The target was 30S ribosomal protein S7.

Target sequence: MNTVERLLNKLMRSEKWTGKKYSAYRVLREAFEIVAERTKQNPVQVLINAIENAAPREEVTRLKYGGIAVPKAVDVSPSRRVDVALRNIAIGATNASFKSKKPIANCLADEIMNAAKNDAASFAVNKKEEIERIAASAR

Starting minibinder sequence: MSEEDRAILRALKRELRAARSLEERIGAFVLRLAQLVMTAPRDSPEFQEAKALGNRIWDELQQ

Structure prediction before any mutation:
């Protein structure tokens, strides 16, 4: 089971499932179908845009200068960018499913479409912007 | 052209060949596409080929 599958399964398994368990991949498949129908676009291209907009490029870490820990903006590694983007997309979909009583696949599709537009309605975009705003303040 | 990007594409192709289900292919594709989004120019051969592979997966879902 790869990292994406484990993350999505853990987040989705703990939520309001109607007594049926969905694999993360089935949810992704259904979300792709919804994105294609609603946007009339290739869902692969929509996903590309969503991942790009959800990935923070900078974040704050603590650096030591003579025994004093100072917050410092640093670049986020490509590997961590992938992890953060995919995690926050999954969290955004899960939270929306709780709030709206919508099926999780519909919520995931909404999150992907909003993230692809760089829209503040996306949890993942909001989180990316928060991370980068904090990093900008530490410059 | 980045050798890292070519390695990601080779890994994707290997994982797609080894996958025993459409679901496994979707998972491999999402992971490797996300990696290329972070490292590859959109007009690069590596990115475009990964995207084409994803389009084939999408075509299979519609059958």
């Amino acid at each position: 089971m790869n990292t994406v599958e484990r993350l999505l399964n853990k987040l989705m398994r703990s939520e309001k499932w109607t007594g049926k368990k969905y694999s993360a991949y089935r949810v992704l498949r259904e979300a792709f179908e919804i994105v294609a129908e609603r946007t009339k676009q290739n869902p692969v291209q929509v996903l590309i845009n969503a991942i790009e907009n959800a990935a923070p490029r900078e974040e704050v870490t603590r650096l030591k200068y003579g025994g004093i820990a100072v917050p410092k903006a640093v670049d986020v590694s490509p590997s961590r960018r992938v992890d953060v983007a995919l995690r926050n997309i999954a969290i955004g979909a899960t939270n929306a499913s709780f709030k709206s009583k919508k099926p999780i696949a519909n919520c995931l599709a909404d999150e992907i479409m909003n993230a692809a537009k760089n829209d503040a309605a996306s949890f993942a975009v909001n989180k990316k912007e928060e991370i980068e705003r904090i990093a900008a303040s530490a410059r | 052209m980045s050798e890292e990007d070519r390695a990601i594409l080779r890994a994707l192709k290997r994982e797609l060949r080894a996958a025993r289900s459409l679901e496994e292919r979707i998972g491999a594709f999402v992971l490797r596409l996300a990696q290329l989004v972070m490292t590859a120019p959109r007009d690069s051969p590596e990115f475009q080929e990964a995207k084409a592979l994803g389009n084939r997966i999408w075509d299979e879902l519609q059958q």

All structures and binding outcomes here were predicted by computation, and none came from an assay.

The first mutant carried M38Y, in helix 2 of the binder, where the methionine lay against target residues I51, A55, P78, R81 and V82. When M38Y was introduced into the starting design, which served as the baseline, predicted binding weakened. The mutant could not be placed reliably on the target. A flexible methionine probably followed the shape of this largely nonpolar patch better than a rigid aromatic ring could.

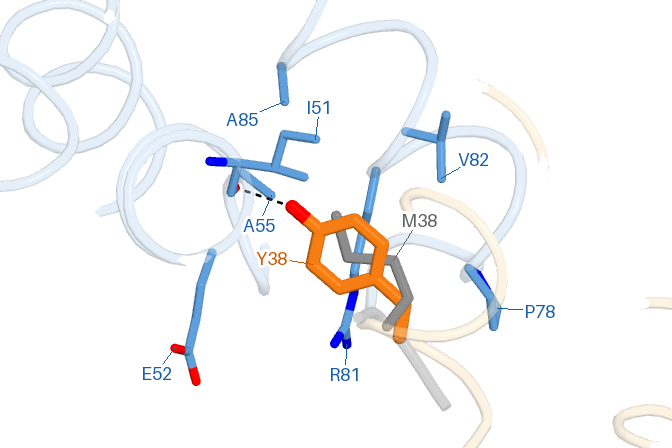
M38Y, with the old side chain in gray, the new one in orange and target residues, including I51, A55, P78, R81 and V82, in blue. Only one of the repeated predictions is pictured each time, with dashes for its possible hydrogen bonds; the text goes by what most predictions agree on, which may be fewer bonds.

N55L, in binder helix 3, replaced an asparagine that hydrogen-bonded to target N42. I'd call N55L a loser for predicted binding. No dependable model of the complex emerged. Leucine is close to asparagine in size, but its side chain cannot form hydrogen bonds, so it likely left the target's amide without a partner.

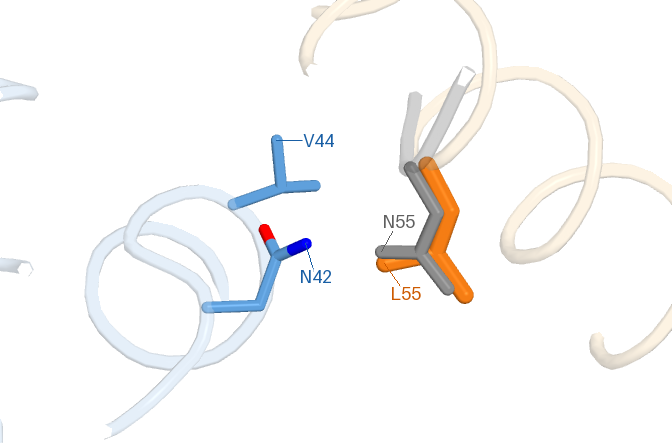
N55L, shown with target residues N42 and V44.

L33Y put an aromatic ring in binder helix 2, where the leucine had rested on target I48. With L33Y, modelled binding came out weaker than for the baseline. The tyrosine still touched I48 and formed a hydrogen bond to target Q45, but the binder shifted. Its W58 and L61 gained contacts with target N42 and F32, respectively, while its M38 left target P78, its F47 left target I48, and its K51 lost a hydrogen bond to Q45. Making room for the ring seemed to cost more than the new contacts returned.

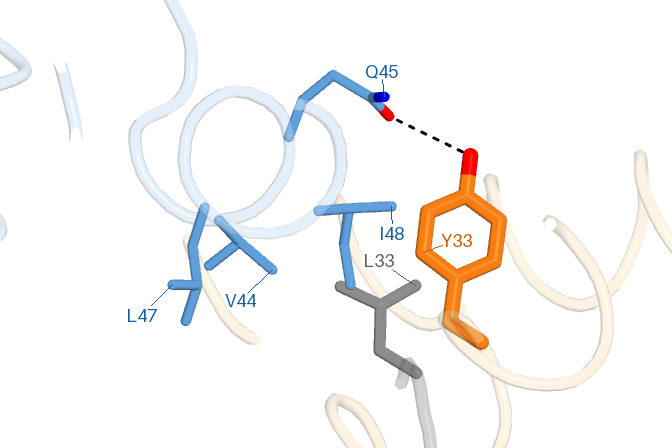
L33Y among target residues V44, Q45, L47 and I48.

E23L removed the charge from a glutamate in binder helix 2 that leaned on target Y25. The predicted verdict was a heavy loss. The bound arrangement became too uncertain to assign new contacts. With target R29 nearby, an acidic side chain may have suited this spot better than a purely hydrophobic one.

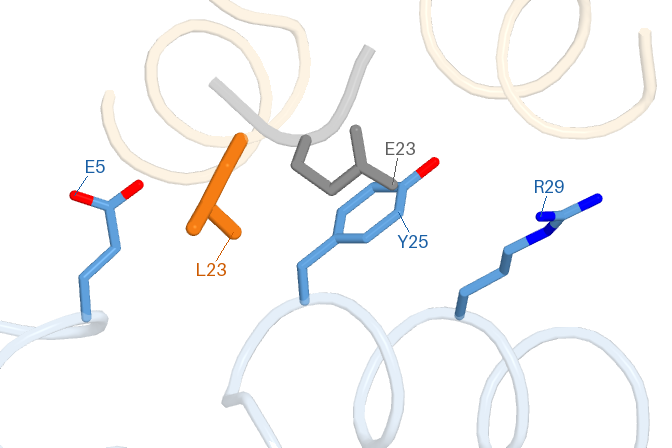
E23L beside target residues E5, Y25 and R29.

E23Y exchanged the same glutamate, next to target Y25, for an aromatic residue. When it was introduced into the baseline, computed binding weakened. The tyrosine kept the Y25 contact and also reached target L8 and K21, while binder V30 picked up target L86. Touching more of the target did not help, which again suggested that the negative charge mattered.

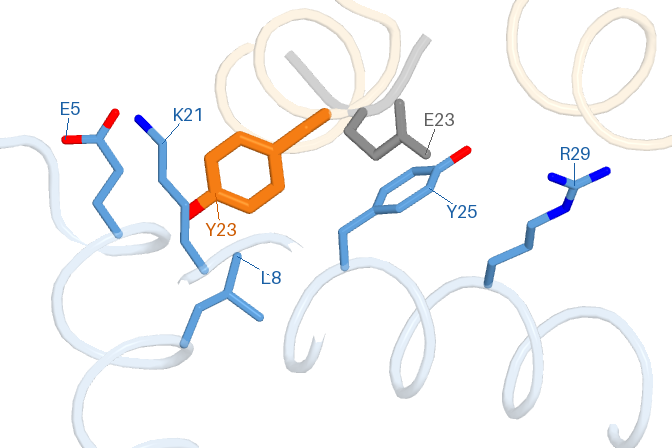
E23Y with target residues E5, L8, K21, Y25 and R29.

L31P placed a proline in binder helix 2, at a leucine that contacted target V4. I'd call this one a winner for predicted binding, and it became the baseline. The proline held on to V4 and added target N2. Proline usually strains a helix because it lacks a backbone amide hydrogen, but here its compact ring may have fitted more closely against the start of the target chain.

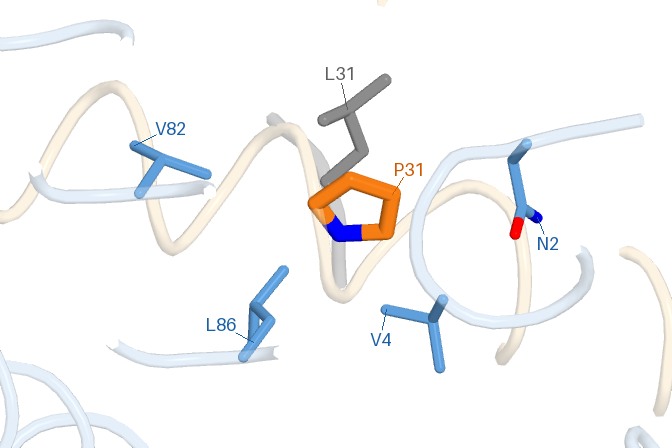
L31P near target residues N2, V4, V82 and L86.

A28R lengthened a side chain in binder helix 2, where the alanine only grazed target N2. With A28R, predicted binding came out stronger than for the baseline, and the mutation was carried forward along with L31P. The arginine made no more than glancing contact with target Y25, so the contacts did not explain the gain.

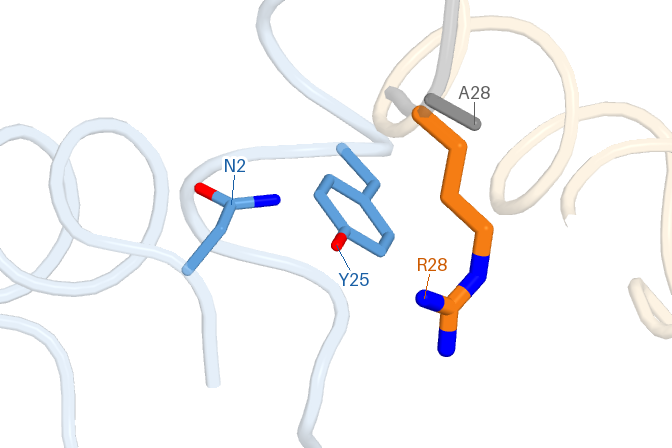
A28R, shown with target residues N2 and Y25.

A34L enlarged an alanine in binder helix 2 that sat against target I51 and V82. The computed verdict was a large loss. The mutant had no well-defined position on the target. The helix probably approached these hydrophobic residues so closely that a methyl group fitted and a leucine did not.

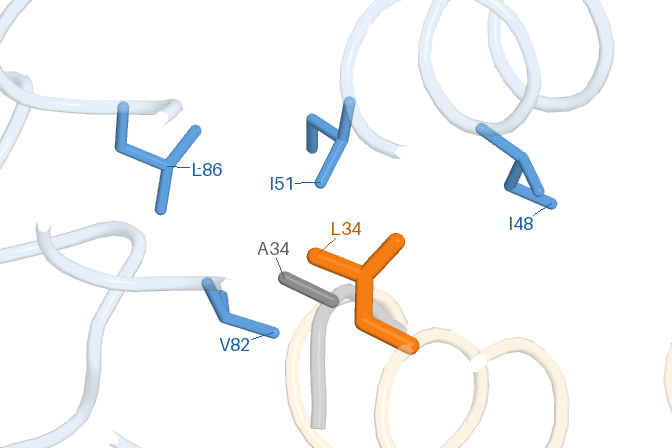
A34L among target residues I48, I51, V82 and L86.

L22Y changed a leucine in binder helix 2 that had no consistent contact with the target. Once the tyrosine was in the baseline, binding was predicted to weaken. The new ring lay against target R29, and binder Q35 gained a contact with target V82. These added contacts gave no clear reason for the decline.

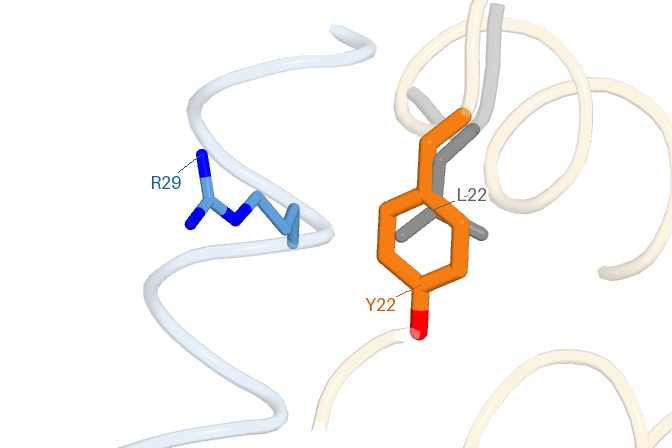
L22Y beside target residue R29.

F47L, in binder helix 3, trimmed a phenylalanine that pressed on target I48. I'd call F47L a loser by a wide margin in the predictions. The leucine made no lasting contact with the target. Binder V37 also lost target I51, binder M38 lost target P78, and the hydrogen bond from binder K51 to target Q45 disappeared. The ring apparently supplied the reach needed to cover I48 and helped keep the surrounding interface seated.

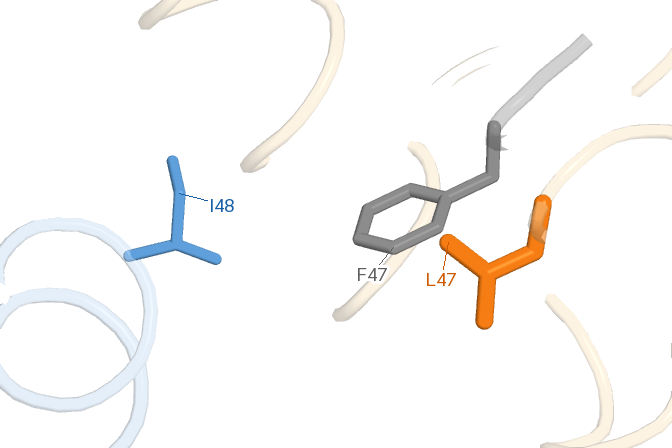
F47L next to target residue I48.

V37H introduced a polar ring into binder helix 2, where the valine nestled among target I48, I51 and E52. With V37H, modelled binding came out far weaker than for the baseline. The histidine retained I48 and E52 but not I51. Farther away, binder E23 lost target R26 and R29, binder E24 lost target Y25, and binder W58 gained target N42. A bulkier, more polar residue likely fitted this hydrophobic spot poorly and disturbed packing along the helix.

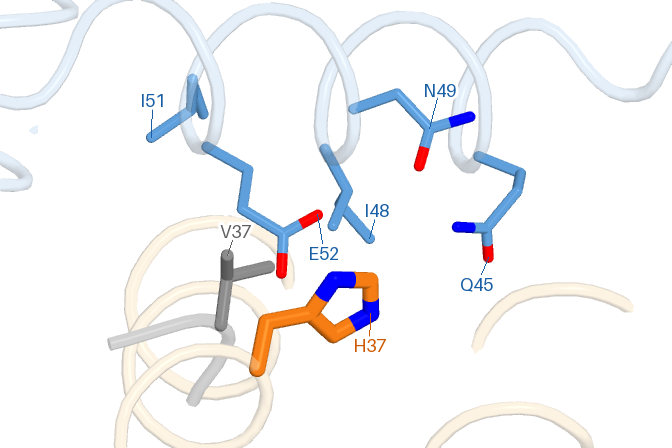
V37H with target residues Q45, I48, N49, I51 and E52.

R42E reversed the charge of a binder loop residue that formed a salt bridge with target E52. The verdict for predicted binding was a severe loss. No trustworthy complex was obtained. The simplest reading was that an attraction had given way to repulsion between two carboxylates.

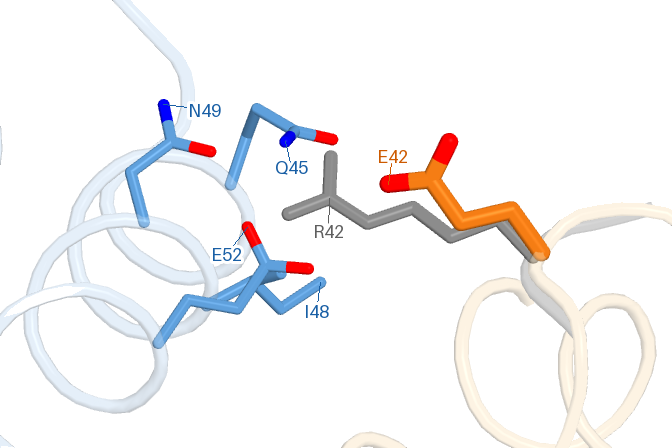
R42E, with the mutant overlaid on the baseline's pose, near target residues Q45, I48, N49 and E52.

K51S shortened a lysine in binder helix 3 that hydrogen-bonded to target Q45 and lay across target I48. When K51S was introduced, computed binding fell sharply. The serine still bonded to Q45 but no longer touched I48. Binder E23 parted from target R26 and R29, and binder V37 from target I51, while binder W58 gained target N42. Since the hydrogen bond survived, much of the lysine's value probably came from its long hydrocarbon stem.

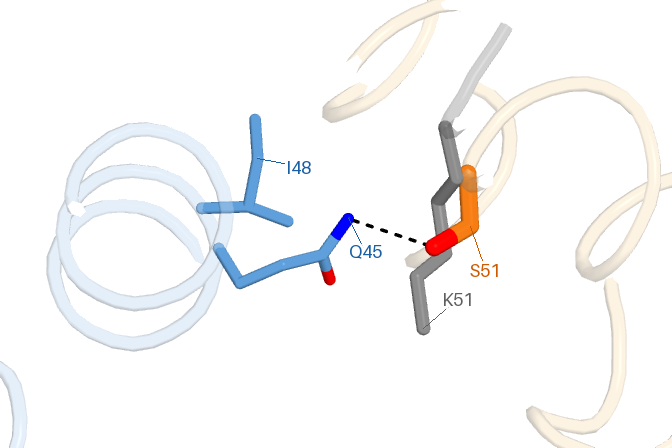
K51S beside target residues Q45 and I48.

R28V replaced the arginine introduced earlier in binder helix 2, which just brushed target Y25. I'd call R28V neutral for predicted binding, and the baseline kept its arginine. The valine had no persistent contact with the target, and binder E23 lost target R26 at no evident cost. This suggested that the earlier gain at position 28 had not required a long or positively charged side chain.

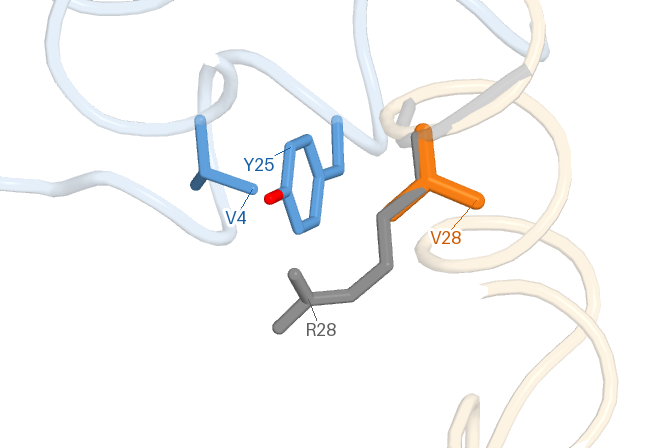
R28V, shown with target residues V4 and Y25.

L33I swapped a leucine in binder helix 2, then touching target L47 and I48, for its isomer. With L33I, predicted binding came out stronger than for the baseline, and the mutation joined L31P and A28R. The isoleucine contacted only I48, while binder E23 lost target R26 and binder M38 lost target I51. The contacts alone did not account for the improvement. Branching nearer the backbone may have given a better fit against I48, at a site where the larger tyrosine had displaced the binder.

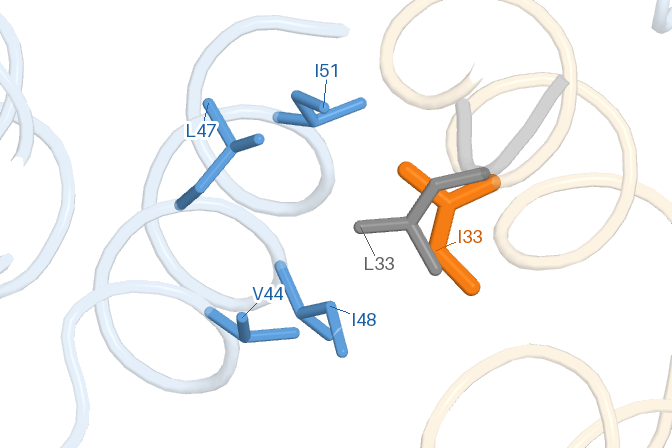
L33I among target residues V44, L47, I48 and I51.

A34M put a long, flexible side chain in place of the binder's helix 2 alanine that faced target I51 and V82. The predicted verdict was a large loss. As with leucine here, the way the mutant sat on the target could not be resolved. An unbranched residue did poorly too, which pointed to size as the likely limit.

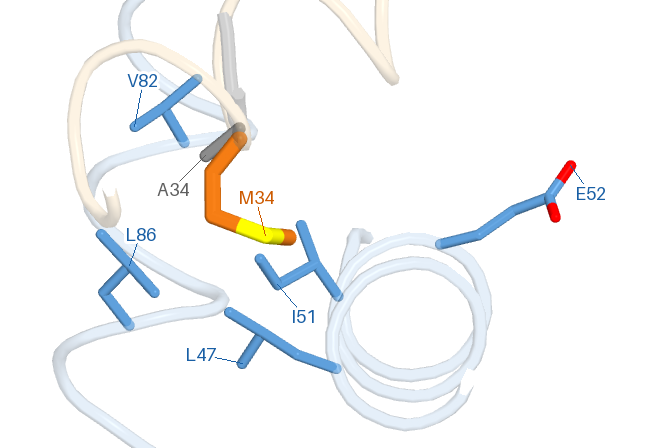
A34M, with the mutant overlaid on the baseline's pose, near target residues L47, I51, E52, V82 and L86.

E23K reversed the charge of the glutamate in binder helix 2, which in this baseline touched target Y25 and R29 and formed a salt bridge with the latter. When E23K was introduced, modelled binding was greatly weakened. The lysine kept Y25 but paired with target E5, and the binder moved. Its E24, I26 and V37 lost target Y25, R29 and I51, respectively, while its Q35, M38 and W58 gained target P78, E52 and N42. The new salt bridge apparently could not replace the old one, in keeping with the losses when leucine or tyrosine removed the negative charge.

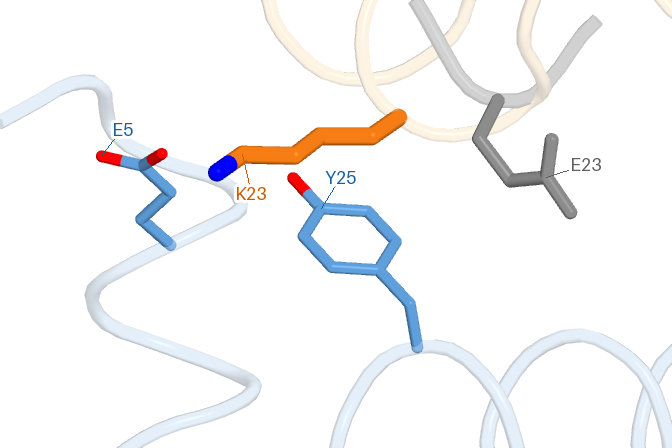
E23K, with the old binder overlaid on the new pose, beside target residues E5 and Y25.

The best design overall carried L31P, A28R and L33I. It was predicted to bind far better than the starting design, and its interface was modelled with confidence.

Final minibinder sequence: MSEEDRAILRALKRELRAARSLEERIGRFVPRIAQLVMTAPRDSPEFQEAKALGNRIWDELQQ

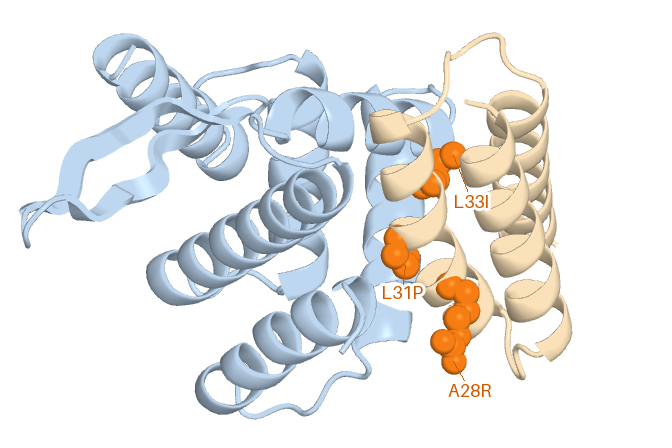
The whole final complex, with the target in pale blue, the binder in pale orange and the side chains that differ from the start as orange spheres.

Taken together, the predictions favored a binder whose helices 2 and 3 covered the target's hydrophobic surface around I48, I51 and V82 with closely sized side chains. On helix 2, that meant a small alanine at 34, compact branched residues at 33 and 37 (isoleucine and valine), a flexible methionine at 38, and proline at 31 against target V4. On helix 3, it meant the ring of F47 and the long stem of K51, both reaching target I48. Binder W58 also lay against target F32, E33, A36 and P43, although no mutant tested it.

Around that core, the predictions favored matched polar partners: an acid at binder position 23 for target R29, a base at 42 for target E52, and a hydrogen-bonding side chain at 55 for target N42. Binder position 28 accepted arginine and valine about equally. The changes to avoid were extra bulk at 34, tyrosine at 22, 33 or 38, histidine at 37, shorter side chains at 47 or 51, leucine at 55, loss of the acid at 23, and charge reversal at 23 or 42.